Reading a nanobody interface one side chain at a time

A surface that mixes carboxylates with hydrophobic side chains poses a chemical problem: a binder must cover the greasy parts without stripping water from charges it cannot satisfy. Such a site, built from strands, loops and helices, was addressed here on a predicted 3'-5' exonuclease PolB-like domain-containing protein from Candidatus Woesearchaeota.

Target sequence: MYLILDIETAPLESLNSEGKPEDALSPITGRVIAIGMRWRDEERIIMDPNEKKMLSEFWSELRAFSNSYPNFRLVGFNVIDFDMYFLINRSLHHNVKILRLGRNSFLDLREHVTLFRPYRKGGSLIDYARLIGVEGKYEAIEGRQIPGLWKEGRIEDIRAYLSSDLRITQVLLEQCIGIGLIET

Starting nanobody (VHH): QVQLQESGGGLVQAGGSLRLSCTYSGQFYNPFAMGWFRQAPGKERETVATIRWSGRNTQYADAVKGRFTISRDNAKDTVYLEMNSLKPEDTAVYYCASTSRLLPRGDFDNWGQGTQVTVSS

In silico complex, binder last:
Amino acid sequence: MYLILDIETAPLESLNSEGKPEDALSPITGRVIAIGMRWRDEERIIMDPNEKKMLSEFWSELRAFSNSYPNFRLVGFNVIDFDMYFLINRSLHHNVKILRLGRNSFLDLREHVTLFRPYRKGGSLIDYARLIGVEGKYEAIEGRQIPGLWKEGRIEDIRAYLSSDLRITQVLLEQCIGIGLIET
Amino acid sequence: QVQLQESGGGLVQAGGSLRLSCTYSGQFYNPFAMGWFRQAPGKERETVATIRWSGRNTQYADAVKGRFTISRDNAKDTVYLEMNSLKPEDTAVYYCASTSRLLPRGDFDNWGQGTQVTVSS
């Protein structure tokens, strides 16, 4: 079983007018605003103004998923270095109990499409979506716009963007398996 | 604040059809599973049908299989129950319910007010 994970982040509200969009890229200066999960044809997106509540719900749902699918792989694009790193450190900040996963439970698509290059010179998820010919509206909406959408209260736009990225990530996974880049 | 609103109940003759609708609302609310439940006078509430986010994972009570169809439209935040070949024993208050939980771990946690369905012979 493959569980696709992707998150969206925004600068901490405590930064106010001093906050910059790039503050969303660190769990020190940013918060999680959306957590997306996709498996087979099902999807769950967690959003709440209360970050601690979001994180508690995510770990609870991940534990339930792990119990139902003990050999699952957690899949994403840069998922170890960004998404899981972010989730764990925001959970540390909020004193939220996490679920520790073994390294073999992760499948980071970026590592595979770059052939495990140590100096990350590969493209973004959108670059690989274009490479494999995935149709969508994401080319007009960029991830760096998410903090602005959050500040404007544009919740449905954030959800739609995250839903699109989950689907793209799943297609990339399927094609990587289909060409034998990733063994099942 | 999460709200569920049922509509489409009423009086129908046996063998007739009805379509129930349930719209959910809440800025951050995105239910994973939804369902229809019913309670006849003097009886316990029972599951009629459930549906997951995809719209393809459905379950039905044995008493309604082949007669009732659950569906959802995520763009409209709405779940439907198409009821065909109605029988007097289908007479009940029908409730819409939802949960955000990925897997069955408890009861549905958000409920509508209910809509009456009455099937006359």

All structures and changes in binding were computed from modelled interfaces, and none was measured. Numbering runs sequentially along each chain, without an antibody scheme. Every edit was made to the binder, on the best design so far, called the current lead.

The binder with p.Arg56Lys was predicted to outbind the starting design. In CDR2, Arg56 had lain against target Asp41, a loop residue, and formed a salt bridge with it. Lysine kept the bridge without the packing, suggesting that a compact positive group was enough. This variant became the current lead.

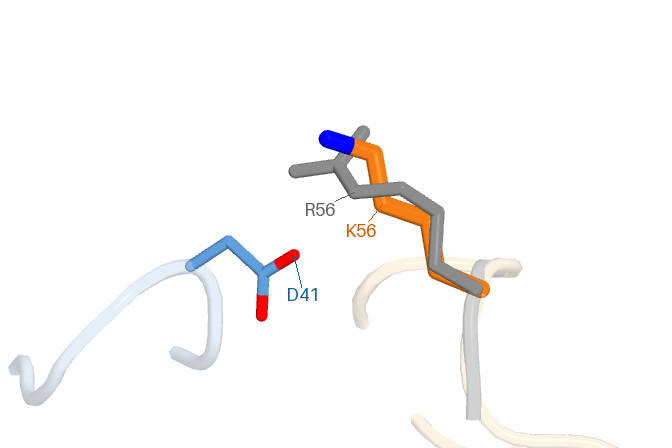
The p.Arg56Lys edit beside target Asp41, with the old side chain gray, the new one orange and target residues blue. In every panel, a dashed line is a polar contact in that particular model; the text goes by what most predictions agree on, which may be fewer bonds.

The p.Phe28Tyr/p.Trp53Tyr variant was expected to associate less readily than the current lead. Phe28 in CDR1 had rested on target Met47, Asp48, Pro49, Trp150 and Ile155, and Trp53 in CDR2 on target Glu42 and Glu43. The variant could not be placed reliably, and this pair alone could not show which edit was responsible.

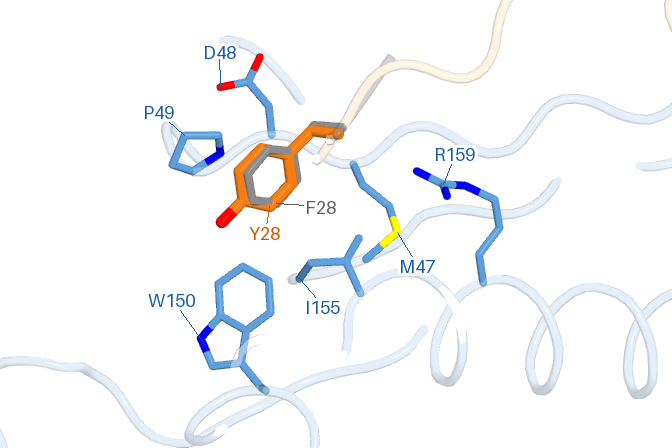
The p.Phe28Tyr edit with target Met47, Pro49, Trp150 and Ile155.

On its own, p.Phe28Tyr yielded a binder predicted to grip about as firmly as the current lead. Tyrosine met the same target residues as phenylalanine, so this largely hydrophobic patch apparently tolerated a hydroxyl. That implicated p.Trp53Tyr, alone or in combination, in the previous loss. Phe28 was retained.

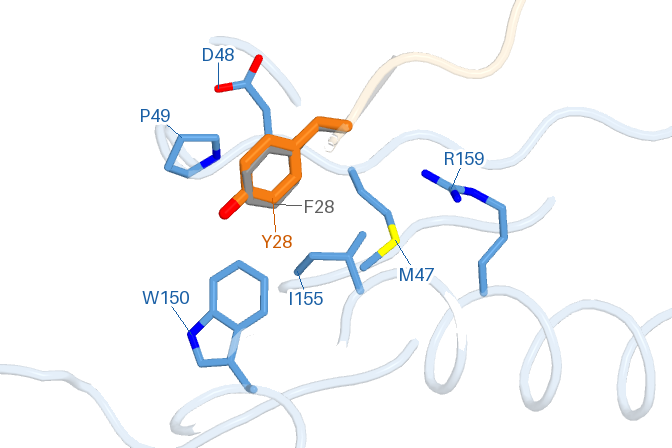
The p.Phe28Tyr edit among target Met47, Asp48, Pro49, Trp150 and Ile155.

The binder with p.Leu102Phe roughly matched the current lead in predicted binding. In CDR3, Leu102 had leaned on target Trp39. The ring also reached target Met37, Arg44, Glu61 and Phe65, its backbone hydrogen-bonded to Glu61, and binder Arg101 settled against that glutamate. Wider contact brought no evident benefit, and leucine stayed.

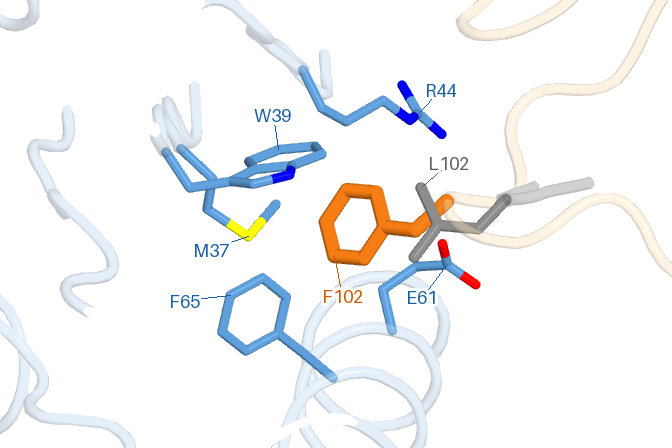
The p.Leu102Phe edit with target Met37, Trp39, Arg44, Glu61 and Phe65.

The p.Arg52Gly variant was predicted to associate far less readily than the current lead. Arg52 in CDR2 had lain along target Glu42, and without it no dependable pose emerged. Glycine removed both a side chain and a positive charge beside an acidic strand, and may also have loosened the loop.

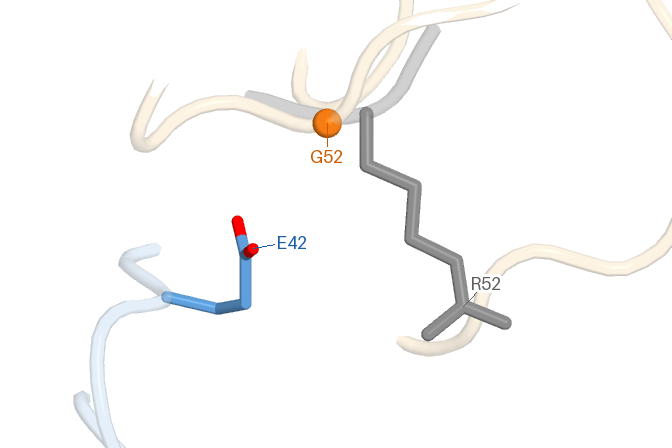
The p.Arg52Gly edit next to target Glu42.

The edit p.Leu102Tyr yielded a binder expected to grip much less firmly than the current lead. Leucine's contact with target Trp39 gave way to an uncertain placement. Since phenylalanine had been tolerated in this same background, the hydroxyl was the likely difficulty, perhaps through crowding or burial without a partner.

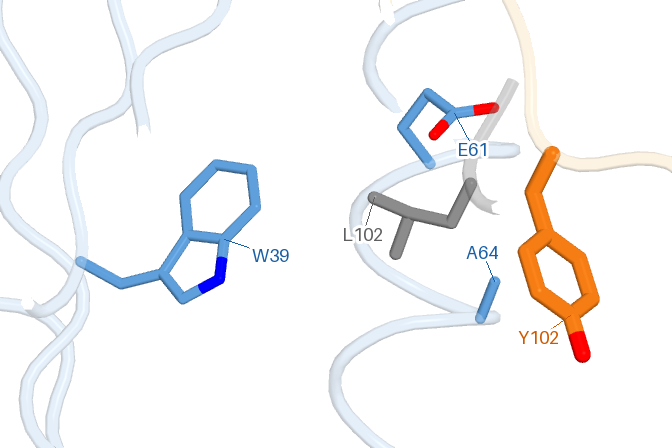
The p.Leu102Tyr variant laid onto the earlier pose, with target Trp39, Glu61 and Ala64.

The binder with p.Phe28Lys was predicted to underperform the current lead by a wide margin, and its position on the target was unresolved. The patch around target Met47, Pro49, Trp150 and Ile155 had accepted either aromatic ring. A flexible, charged chain probably covered it poorly, despite the nearby Asp48.

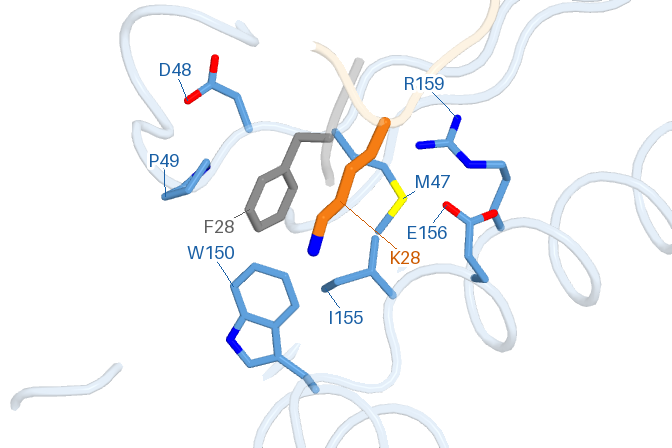
The p.Phe28Lys edit with target Met47, Asp48, Pro49, Trp150 and Ile155.

The p.Ser100Asn/p.Arg101Gly variant was expected to associate less readily than the current lead. In CDR3, Ser100 had made a backbone hydrogen bond to target Arg44, while Arg101 only grazed target Glu61. No trustworthy pose was found. An altered loop shape or the lost charge could have mattered, but the edits were not separated.

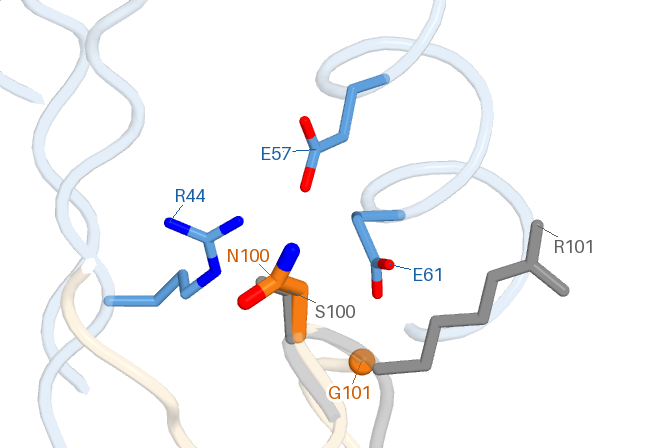
The p.Ser100Asn/p.Arg101Gly edits with target Arg44, Glu57 and Glu61.

The edit p.Phe32Asn yielded a binder predicted to grip more firmly than the current lead. Phe32 in CDR1 had rested against target Trp39 and Glu42, whereas asparagine hydrogen-bonded to the backbone of target Glu43. An exposed strand backbone offers polar groups that an amide can pair with and a phenyl ring cannot, which plausibly explained the gain. Binder Arg101 also gained a salt bridge to target Glu61, though it approached the like-charged Arg44, and binder Arg52 and Trp53 lost packing against the strand. Asn32 joined Lys56 in the current lead.

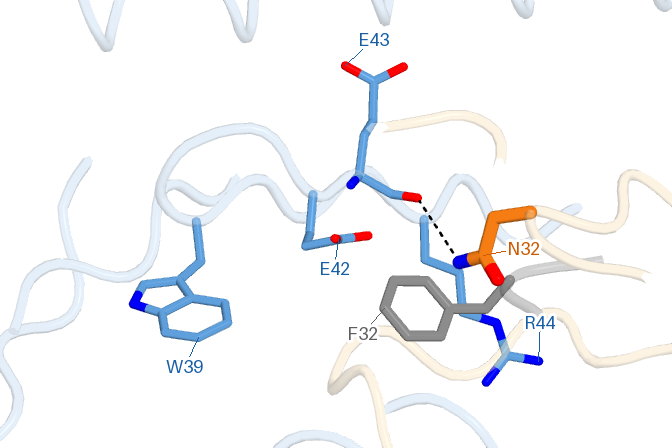
The p.Phe32Asn edit with target Trp39, Glu42, Glu43 and Arg44.

The binder with p.Arg52His fell far below the current lead in predicted binding. Arg52 by now formed a salt bridge with target Glu42, and the shorter, mostly neutral histidine offered a hydrogen bond instead. Binder Ser54 also lost its contacts with target Asp41 and Glu42, and binder Phe28 left target Trp150. Histidine apparently fitted poorly in the loop as it then stood.

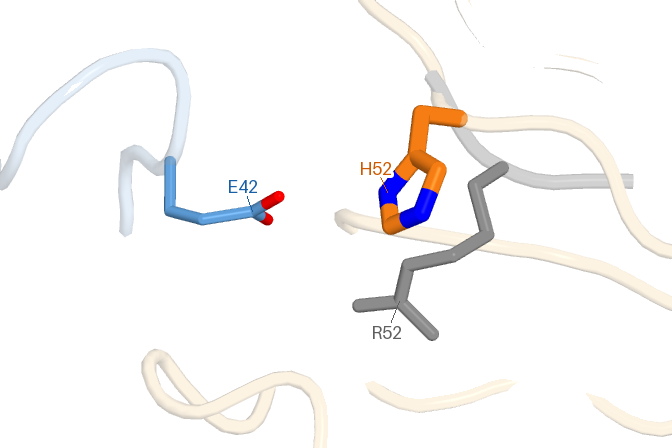
The p.Arg52His edit beside target Glu42.

The p.Asn32Ile/p.Gly55Leu variant was predicted to associate much less readily than the current lead, with no convincing pose. Isoleucine could not reproduce the side-chain bond from Asn32 to the target Glu43 backbone. Leucine added bulk in CDR2 where Gly55 had just brushed target Asp41. Either could have been costly.

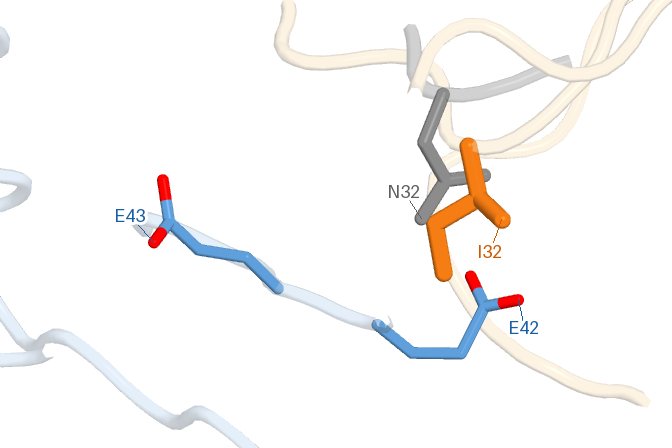
The p.Asn32Ile edit, with the variant laid onto the earlier pose, near target Glu42 and Glu43.

The edit p.Arg52Asp yielded a binder expected to grip far less firmly than the current lead. It put a carboxylate where arginine had bridged to target Glu42. The variant found no settled placement, and repulsion between like charges was the simplest inference.

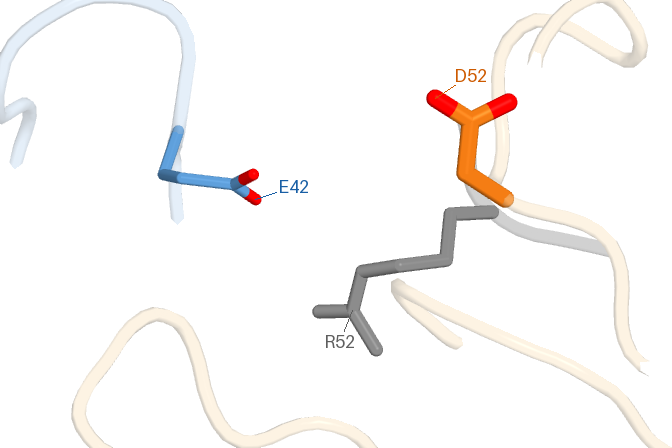
The p.Arg52Asp variant laid onto the earlier pose, with target Glu42.

The binder with p.Leu102Phe, now made alongside Asn32, was predicted to underperform the current lead severely. Here Leu102 had fitted against target Met37, Glu42, Glu43 and Arg44, with a backbone hydrogen bond to Glu61. The phenylalanine version could not be positioned with confidence. The once neutral edit may have run out of room as the interface shifted.

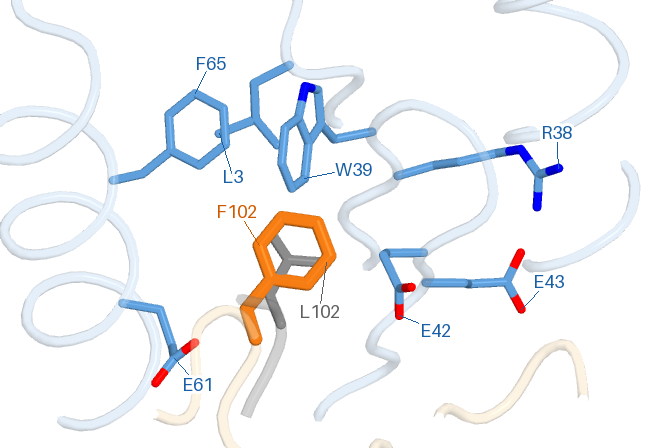
The p.Leu102Phe edit with target Trp39, Glu42, Glu43, Glu61 and Phe65.

The p.Arg52Gly variant, also repeated with Asn32 present, was expected to associate less readily than the current lead. The salt bridge to target Glu42 dwindled to a faint contact, and binder Arg101 and Arg105 lost contacts with target Glu61 and Ser68, respectively. Binder Trp53 and Asn57 gained hydrogen bonds to Glu42, perhaps explaining why the loss was milder than before.

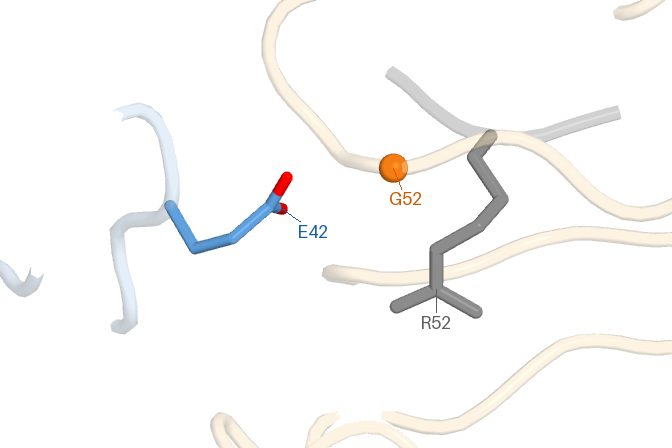
The p.Arg52Gly edit facing target Glu42.

The pair p.Phe28Leu/p.Gly55Tyr yielded a binder predicted to grip much less firmly than the current lead, and its pose was indeterminate. Leucine removed the ring from the target patch around Pro49 and Ile155, while tyrosine put a large group where glycine had skimmed target Asp41. The blame could not be divided.

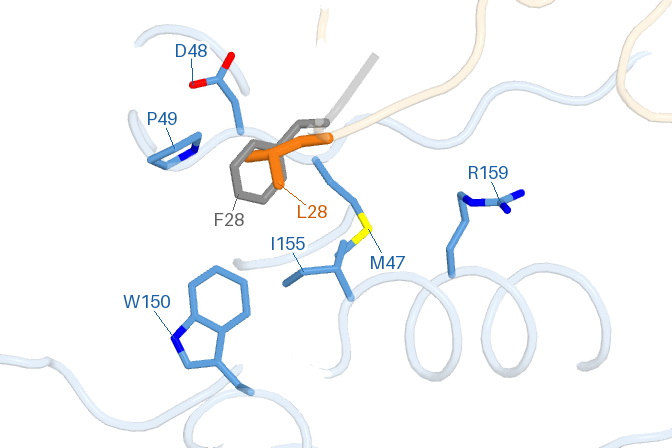
The p.Phe28Leu edit with target Met47, Pro49, Trp150 and Ile155.

The binder with p.Arg52His/p.Ser54Gly was predicted to outbind the current lead. His52 replaced the salt bridge to target Glu42 with a hydrogen bond and packing. Ser54 had touched target Asp41 and hydrogen-bonded to Glu42, whereas Gly54 bonded to Asp41 backbone to backbone. Binder Asn32 added a hydrogen bond to Glu42 and nestled against both Glu42 and Glu43. In CDR3, Ser100 lost its bond to target Arg44, and Arg101 withdrew from that like charge and from its packing on Glu61.

Because histidine alone had been predicted to do badly, glycine evidently changed its setting, perhaps by letting CDR2 turn closer to the target. Gly54 was never tried alone, so whether histidine contributed remained unknown. Both edits entered the current lead.

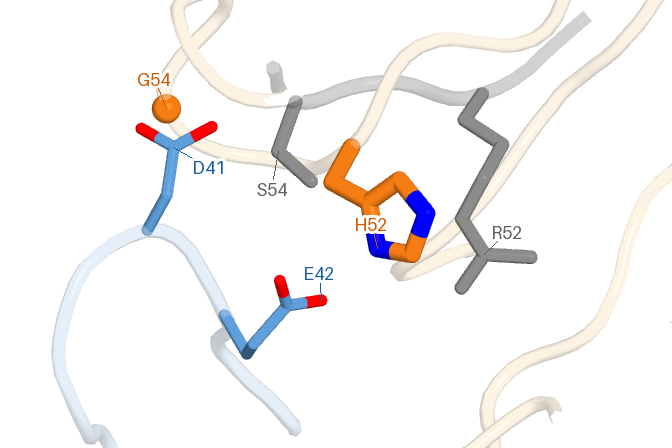
The p.Arg52His/p.Ser54Gly edits with target Asp41 and Glu42.

The p.Asn57Val variant was predicted to associate far less readily than the current lead. Asn57 in CDR2 had lain against target Asp41, with a backbone hydrogen bond to it, and also hydrogen-bonded to Glu42. Valine held no lasting contact, and binder Asn32 and His52 lost packing against the strand. Small gains in CDR3 did not compensate, suggesting that the amide supported a wider polar network.

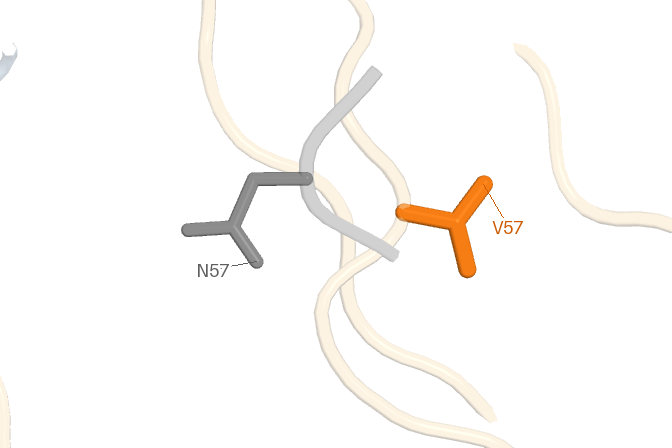
The p.Asn57Val edit with the old binder laid onto the new pose, and no target residue close enough to draw.

The pair p.Asn32Val/p.Leu103Phe yielded a binder expected to grip much less firmly than the current lead. Valine touched target Arg44 but gave up the hydrogen bonds to Glu42 and Glu43. In CDR3, Phe103 kept leucine's contacts with target Trp39 and Phe65, added Ala64, Ser68 and Tyr69, and made a backbone bond to Glu61. Meanwhile binder Trp53 and Gly54 lost bonds to target Glu43 and Asp41. Polar losses seemed to outweigh the added packing, although neither edit was isolated.

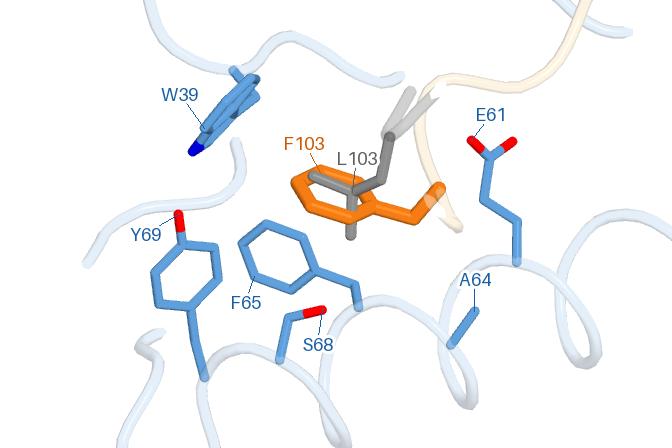
The p.Leu103Phe edit with target Trp39, Glu61, Ala64, Phe65, Ser68 and Tyr69.

The best design overall carried p.Phe32Asn/p.Arg52His/p.Ser54Gly/p.Arg56Lys. It was predicted to bind far better than the start, with moderate confidence in its modelled interface.

Final sequence: QVQLQESGGGLVQAGGSLRLSCTYSGQFYNPNAMGWFRQAPGKERETVATIHWGGKNTQYADAVKGRFTISRDNAKDTVYLEMNSLKPEDTAVYYCASTSRLLPRGDFDNWGQGTQVTVSS

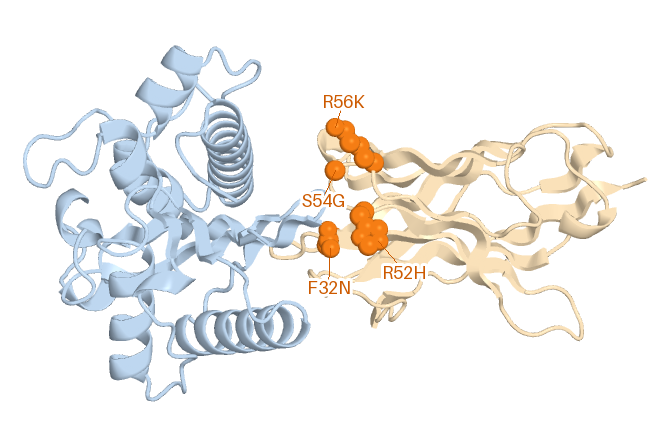
The whole final complex, with the target pale blue, the binder pale orange and side chains that differ from the start as orange spheres.

For this target, the predictions favored a close polar fit along its Asp41, Glu42 and Glu43. On the binder, that meant amides at 32 and 57, histidine at 52 together with glycine at 54, and tryptophan at 53. With Ser54 present, arginine was preferred at 52. Gly55 and Lys56 completed the loop, both ultimately bonding to target Asp41 through their backbones. Around this network, the predictions favored an aromatic ring at binder position 28 over target Met47, Pro49 and Ile155, and leucine at 102 against target Met37 and Arg44. Binder Leu103 covered target Trp39 and Phe65.

The predictions disfavored lysine at 28, aspartate or glycine at 52, valine at 57 and larger rings at 102 in place of leucine, although phenylalanine there was tolerated before Asn32 arrived. Branched hydrophobic residues at 32 and bulk at 55 also looked risky, but were seen only in paired edits.